How does a binder grip a surface where greasy and charged side chains sit side by side? It must shield the first from water without burying the second unpartnered. That is the problem our target, a bacterial CSD domain-containing protein, sets for a nanobody.

Target: MKGTVELFNEAKGFGFIKPDEGEKHLIVQRGNIIAPSHSLIEGQRVEFEIIQGEKGLEAVKVNIL

Starting nanobody: QVQLQESGGGLVQPGGSLTLSCAASGYTPGIFRMGWFRQAPGKENEGVAAIYIRSGKTTYADSVKGRFTISRDNAKDTVYLRMNSLKPEDTAIYYCASKVYDESLFEINDYWGQGTQVTVSS

Modelled complex:
């Protein structure tokens, strides 16, 4: 699934992704980012999988496109 | 709470230019994205342009790419939409919108302005 990074709090290691379809936003945690920096920039295009997490829907296996 | 106030709408001839402003007030530190939507009579809302506050990254609808530019004032919580080469199909009510992260509630909320009319007609 593809989407756009809405925000990423570098200090706290989490952010939100807006999927292209269906969902308002997904939580993304640093540990689920597949990139050398383990970080995201607001407005980046990403590809990911969705799982049900404790604080709502989460994006995992997040790749920067 | 965030309040958004649009200004700068009006009547303009085809090929003309217009700049819209949107001033944000209230809990502005939580704003992470601002942008513009438009609604023409009989049509659904269309996202026009947006800017991410921290990165400065912008997005545009295909229909306005190359003609419209979104920017923001670094010293103020204000975004602008510079509209060039205006066409009759750009006629719409233009709404400012913001996305706000509320850390205490762990929520993302949307706030909307009241809209400003842009009419492109000879």
């Amino acid at each position: 699934m593809k989407g756009t990074v809405e925000l990423f709090n570098e200090a706290k290691g989490f952010g939100f992704i807006k999927p292209d379809e269906g969902e308002k936003h997904l939580i993304v945690q640093r540990g689920n980012i597949i990139a050398p920096s383990h970080s995201l920039i607001e407005g980046q295009r990403v590809e990911f999988e969705i799982i049900q997490g404790e604080k709502g829907l989460e994006a995992v296996k997040v790749n920067i496109l | 709470q965030v309040q958004l106030q649009e200004s700068g709408g009006g009547l303009v001839q085809p090929g003309g230019s217009l700049t819209l402003s949107c001033a944000a007030s209230g809990y502005t530190p939580g704003i992470f994205r601002m942008g513009w939507f438009r609604q023409a009579p009989g049509k659904e809302n269309e996202g026009v342009a947006a800017i991410y506050i921290r990165s400065g990254k912008t997005t545009y609808a295909d229909s306005v790419k190359g003609r419209f530019t979104i920017s923001r004032d670094n010293a103020k919580d204000t975004v602008y939409l510079r509209m060039n080469s205006l066409k009759p199909e750009d006629t719409a009510i233009y709404y400012c919108a913001s996305k706000v992260y509320d850390e205490s509630l762990f929520e993302i909320n949307d706030y909307w302005g009241q809209g400003t009319q842009v009419t492109v007609s000879s």

Every structure here is a model, and every effect on binding comes from calculation rather than experiment. Numbering runs sequentially along each chain, not by an antibody scheme, and mutations are always in the nanobody.

## One change in each CDR

The starting design has no reliable pose, so its contacts are unknown. Should Arg33→Phe/Lys57→Ile/Phe106→Met count as a gain-of-binding mutant? Yes, it gains predicted binding and becomes the baseline. Ile57 rests against target Gly43 and Met106 against target Phe14, while Phe33 finds no steady partner. Flexible methionine may suit that aromatic ring, but no single mutation can take the credit.

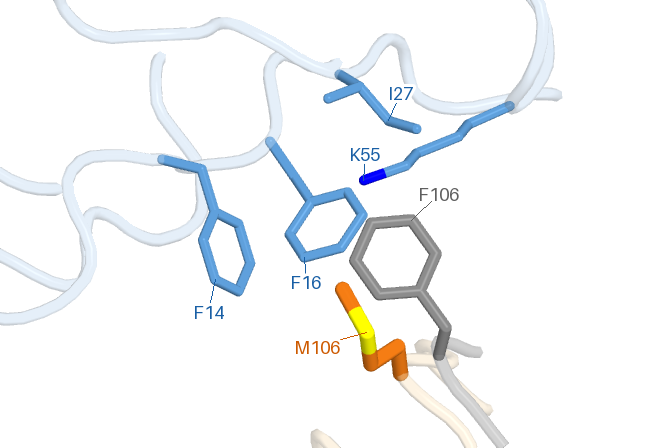
Phe106→Met beside target Phe14, Phe16, Ile27 and Lys55, with the old side chain gray, the new one orange and the target's residues blue. Throughout, dashed lines are the polar contacts of just the one model drawn; the text counts only contacts that most of the models share.

## Close relatives in CDR3

Lys99 forms a salt bridge with target Glu6, while Tyr101 and Ile108 cover target Leu7 and Phe16, Ile108 also reaching His25. Would Lys99→Arg/Tyr101→Phe/Ile108→Leu be worth keeping? No, predicted binding declines, and the pose becomes uncertain. Charge and greasiness survive, so shape or the tyrosine hydroxyl may matter.

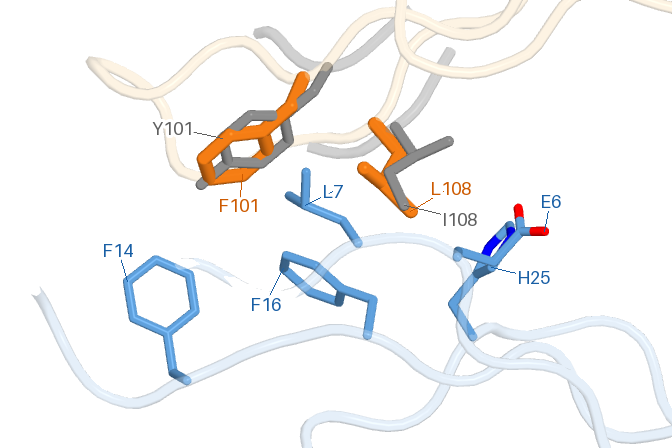
Ile108→Leu and Tyr101→Phe near target Leu7, Phe16 and His25.

## The ring at 52

Tyr52, in CDR2, lies across target Thr4, Glu6, Glu42 and Gly43. Does Tyr52→Leu make a weaker or stronger partner? Much weaker, the prediction says, with no dependable placement. In this particular baseline, the broad ring probably helps seat the loop.

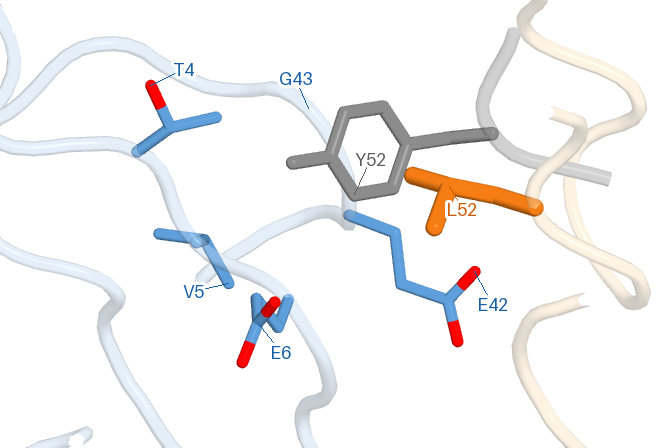
Tyr52→Leu near target Thr4, Glu6, Glu42 and Gly43.

## A hydroxyl, an acid and a methionine

Ser55 hydrogen-bonds to the backbone of target Glu42, Glu103 pairs with target Lys12, and Met106 touches target Phe14. Does Ser55→Thr/Glu103→Asp/Met106→Tyr gain binding? No, it is predicted to lose some, and its position is unresolved. A shorter acid may fall short of the lysine, or either bulkier residue may fit poorly.

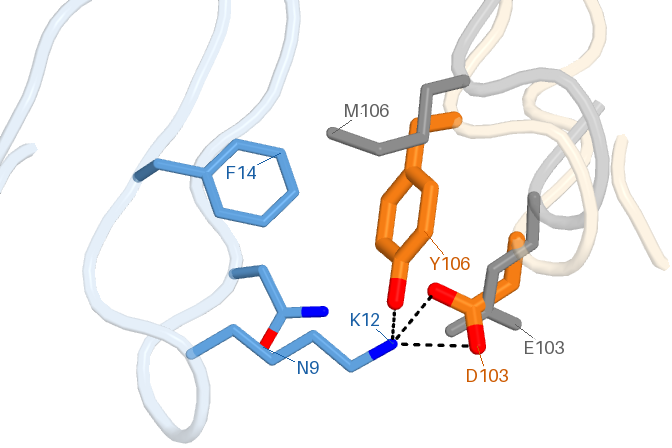
Met106→Tyr and Glu103→Asp near target Asn9, Lys12 and Phe14.

## Alanine and leucines

Arg54 makes a salt bridge with target Glu42, while Tyr101 and Ile108 share target Leu7 and Phe16. Would we keep Arg54→Ala/Tyr101→Leu/Ile108→Leu? No, computed binding falls sharply, and no convincing complex forms. Removing a charge pair while reshaping the hydrophobic contact probably weakens both sides of the interface.

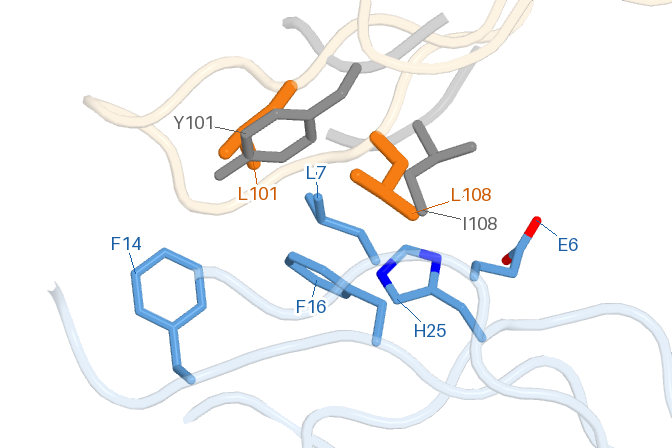
Ile108→Leu and Tyr101→Leu near target Leu7, Phe16 and His25.

## Changing the charges

Arg54 and Lys99 pair with target Glu42 and Glu6, respectively, and Tyr101 covers target Leu7 and Phe16. Is Arg54→Asn/Lys99→Asp/Tyr101→His weaker or stronger? Far weaker, by prediction, and the model cannot settle on a pose. Neither salt bridge is possible now, and Asp99 might repel Glu6.

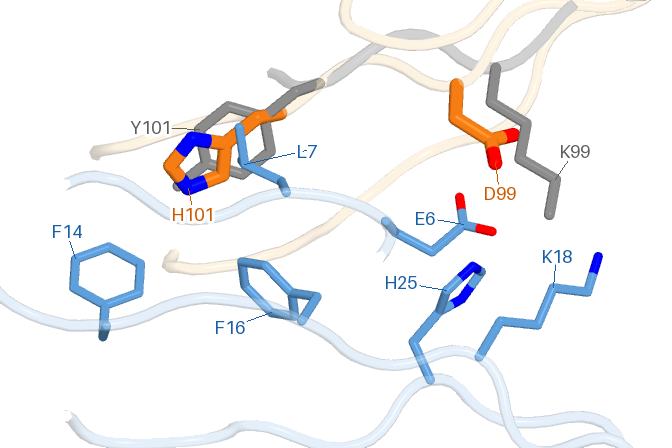
Tyr101→His and Lys99→Asp near target Glu6, Leu7, Phe16 and Lys18.

## Aliphatic replacements

Phe32, in CDR1, leans on target Glu6 and Leu7, Tyr101 shares that leucine, and Ser55 bonds to target Glu42's backbone. Is Phe32→Leu/Ser55→Ile/Tyr101→Leu a gain-of-binding mutant? No, the modelled loss is large, and the docking is unreliable. Leucines may cover less than rings do, and isoleucine has no hydroxyl to offer.

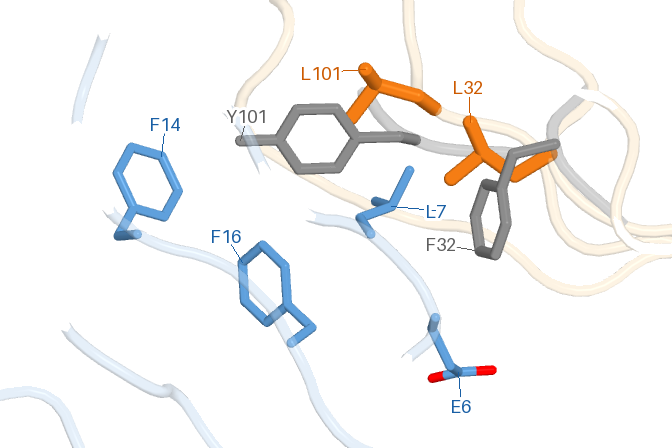
Tyr101→Leu and Phe32→Leu, overlaid on the baseline pose, near target Glu6, Leu7 and Phe16.

## Around the target's leucine

Phe32, Tyr101 and Ile108 all touch target Leu7. Would adopting Phe32→His/Tyr101→Thr/Ile108→Met help? No, predicted binding drops steeply, leaving no trustworthy arrangement. Histidine and threonine are more polar than the residues they replace and probably make a poor cover for leucine.

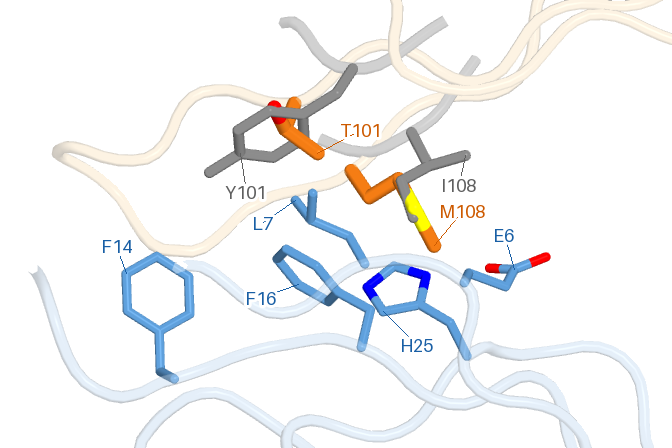
Ile108→Met and Tyr101→Thr near target Leu7, Phe16 and His25.

## An amine and added bulk

Phe33 has no steady contact, Ser55 bonds to target Glu42's backbone, and Ile57 meets target Gly43. Is Phe33→Lys/Ser55→Thr/Ile57→Tyr the weaker or stronger partner? Weaker, the calculation suggests, with its placement in doubt. Larger CDR2 side chains may crowd the target's backbone, though this mutant cannot separate the causes.

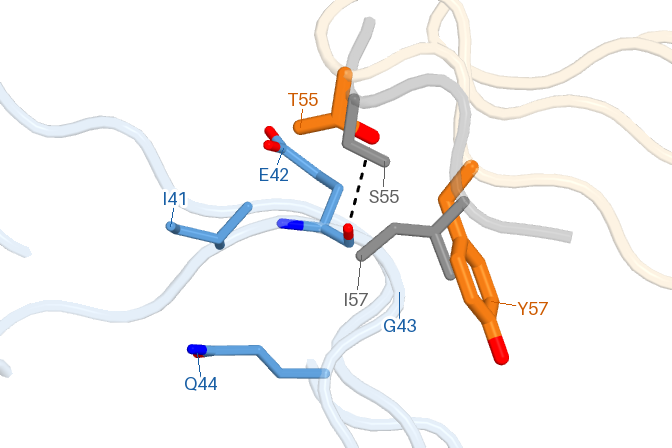
Ile57→Tyr and Ser55→Thr near target Glu42 and Gly43.

## Position 33 alone

Phe33 still lacks a regular partner. Should Phe33→Lys by itself count as a gain? Yes, predicted binding improves, and this becomes the baseline. Lys33 forms a salt bridge with target Glu6, while Lys99 gives up its own. The new lysine is presumably better placed to reach that acid, and the previous loss now points toward the CDR2 mutations.

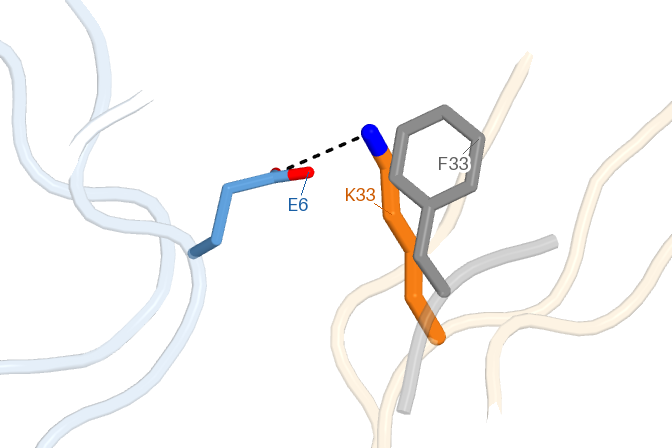
Phe33→Lys beside target Glu6.

## Position 101 alone

Tyr101 lies over target Leu7 and Phe16. Is Tyr101→Asn worth keeping? No, computed binding declines greatly, and a clear pose disappears. This time the loss belongs to one position: a small polar amide probably cannot replace a ring against hydrophobic side chains.

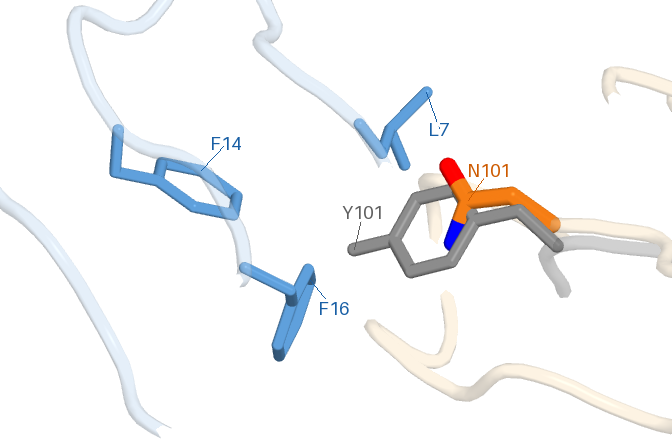
Tyr101→Asn near target Leu7, Phe14 and Phe16.

## Smaller side chains

Tyr52 now hydrogen-bonds to target Glu6 besides its earlier packing, Ser55 holds target Glu42's backbone, and Ile108 touches target Phe16 and His25. Does Tyr52→Thr/Ser55→Ala/Ile108→Val bind more weakly or more strongly? Much more weakly, the model predicts, without a credible pose. Trimming all three may leave gaps and cost hydrogen bonds.

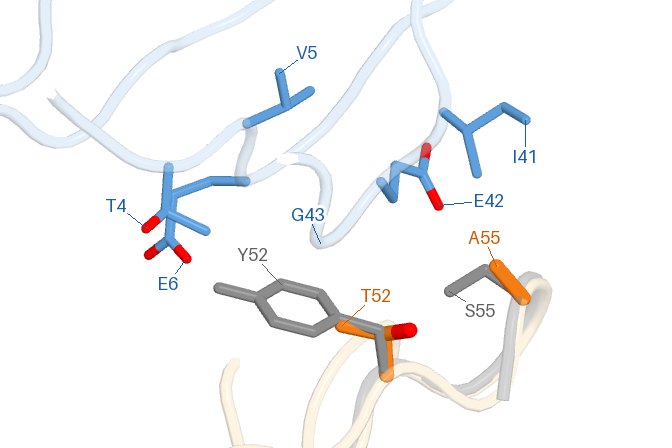
Tyr52→Thr and Ser55→Ala, overlaid on the baseline pose, near target Glu6, Glu42 and Gly43.

## Tyrosines opposite the acids

Lys33 and Arg54 pair with target Glu6 and Glu42, respectively, and Ile57 touches target Gly43. Does Lys33→Tyr/Arg54→Tyr/Ile57→Val gain binding? No, the predicted loss is severe, and the nanobody finds no definite position. Neutral tyrosines cannot form salt bridges, which probably leaves both acids less well partnered.

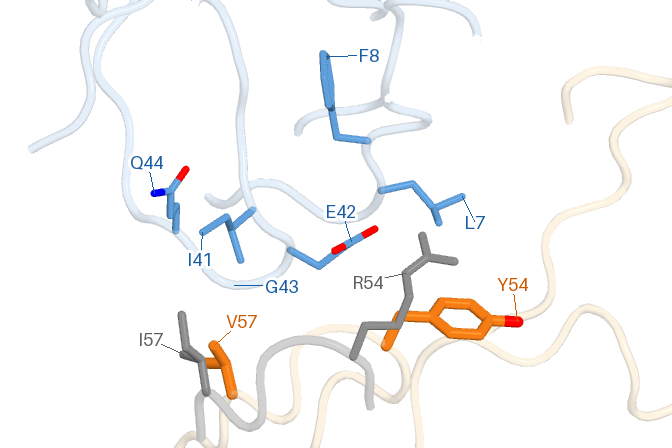
Ile57→Val and Arg54→Tyr near target Phe8, Glu42 and Gly43.

## Moving the aromatic bulk

Tyr52 spans target Glu6 and Glu42, Tyr101 covers target Leu7 and Phe16, and Ile108 meets target Phe16 and His25. Would Tyr52→Leu/Tyr101→Gly/Ile108→Trp be worth adopting? No, modelled binding plunges, with no secure docking. Glycine removes the side chain at 101 altogether, and tryptophan may be too large for its spot.

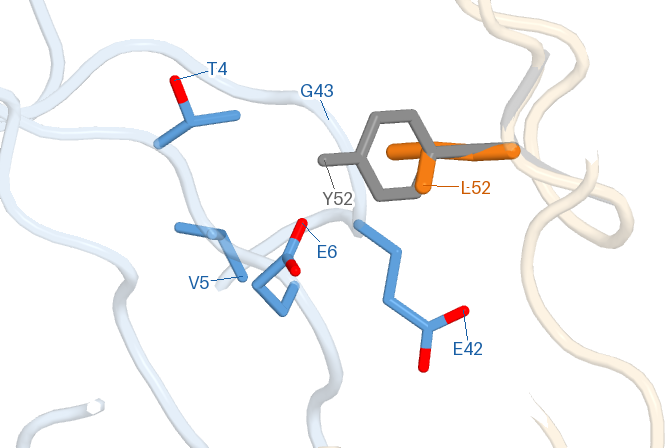
Tyr52→Leu, overlaid on the baseline pose, near target Thr4, Glu6, Glu42 and Gly43.

## One carbon fewer

Ile53, in CDR2, makes no lasting contact with the target. Is Ile53→Val weaker or stronger? Apparently neither: predicted binding barely moves, and the baseline stays. Valine makes no lasting contact either, so the missing carbon probably goes unnoticed.

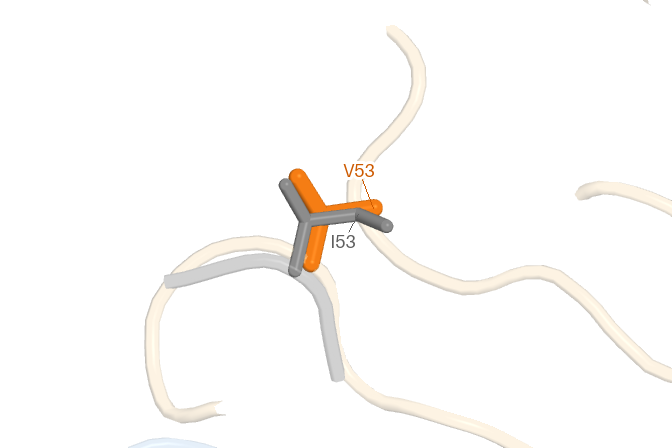
Ile53→Val, with no target residue close enough to be drawn.

## Amides facing an acid

Lys33 and Tyr52 both bond to target Glu6, and Tyr101 rests on target Leu7 and Phe16. Is Lys33→Asn/Tyr52→Gln/Tyr101→Phe a gain-of-binding mutant? No, it loses heavily in the prediction, and its pose is indeterminate. Amides can hydrogen-bond but cannot balance Glu6's charge, and the hydroxyl missing at 101 may add to the cost.

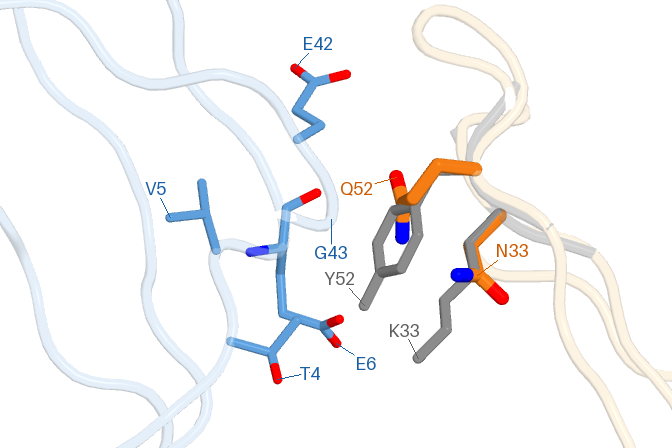
Tyr52→Gln and Lys33→Asn, overlaid on the baseline pose, near target Thr4, Glu6 and Glu42.

## Two loops together

Tyr52 touches target Thr4, Glu6, Glu42 and Gly43 and hydrogen-bonds to Glu6, whereas Ile53 and Leu105 have no steady partners. Would Tyr52→Leu/Ile53→Val/Leu105→Thr be worth keeping? Yes, predicted binding improves, and it becomes the baseline.

Leu52 nestles against target Glu6 and Glu42, Thr105 just grazes target Lys55, and Val53 still has no steady contact. Lys33 now also packs against Glu6, and Ser55 trades its bond to Glu42's backbone for new hydrogen bonds to that residue. Phe32 leaves Glu6, and Ile57 leaves target Gly43.

Why does leucine serve here when it lost alone? Perhaps Lys33, absent then, makes the tyrosine dispensable, or perhaps Thr105 helps. The contacts do not decide it.

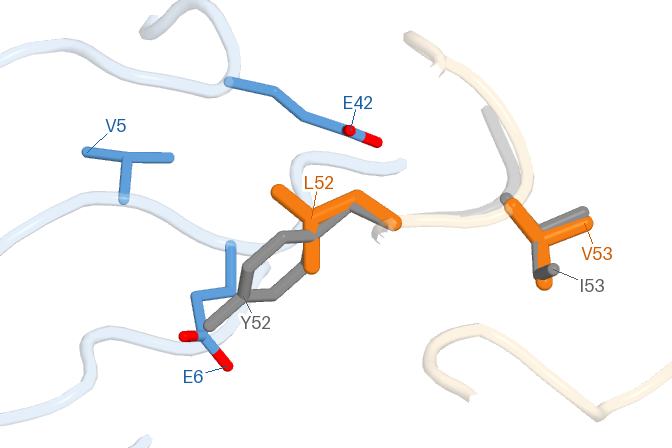
Tyr52→Leu and Ile53→Val, with the previous binder overlaid on the new pose, near target Val5, Glu6 and Glu42.

## What the target asks for

That last mutant is the best overall, differing from the start by Arg33→Lys/Tyr52→Leu/Ile53→Val/Lys57→Ile/Leu105→Thr/Phe106→Met. Its predicted binding is far better, though the modelled interface is only moderately certain.

Final nanobody: QVQLQESGGGLVQPGGSLTLSCAASGYTPGIFKMGWFRQAPGKENEGVAAILVRSGITTYADSVKGRFTISRDNAKDTVYLRMNSLKPEDTAIYYCASKVYDESTMEINDYWGQGTQVTVSS

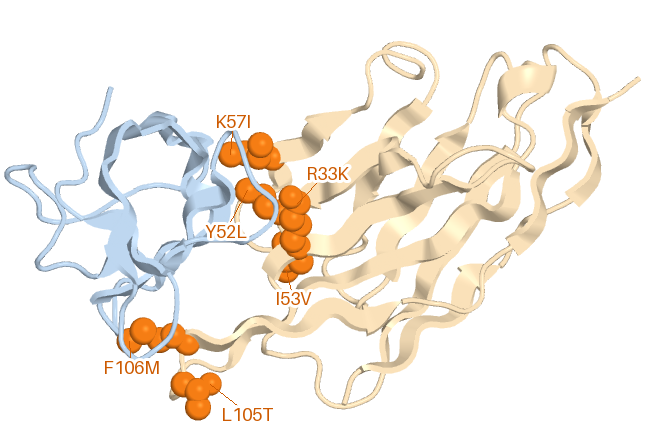
The final complex, with the target pale blue, the binder pale orange and side chains that differ from the start as orange spheres.

So what do the predictions favor? First, a hydrophobic cover for target Leu7, Phe14, Phe16, His25 and Ile27, supplied by the nanobody's aromatic Phe32 and Tyr101, branched Ile108 and flexible Met106. Tyr101 also hydrogen-bonds to target Asn9. Every mutant replacing it loses predicted binding, although only asparagine is tested alone.

Second, they favor partners for the target's acids: lysine at 33 for Glu6, and a small hydroxyl at 55 for Glu42, flanked by aliphatic Leu52 and Ile57. At the edges, Lys99 and Glu103 rest against target His25 and Lys12, while position 53 tolerates valine or isoleucine.

They discourage small or polar replacements in the hydrophobic cover, removing the positive charges near the acids, and added bulk at 55 and 57, though most of that evidence comes from combined mutations. Leucine at 52 is favored only in the company it has here, so avoid carrying it into another background untested.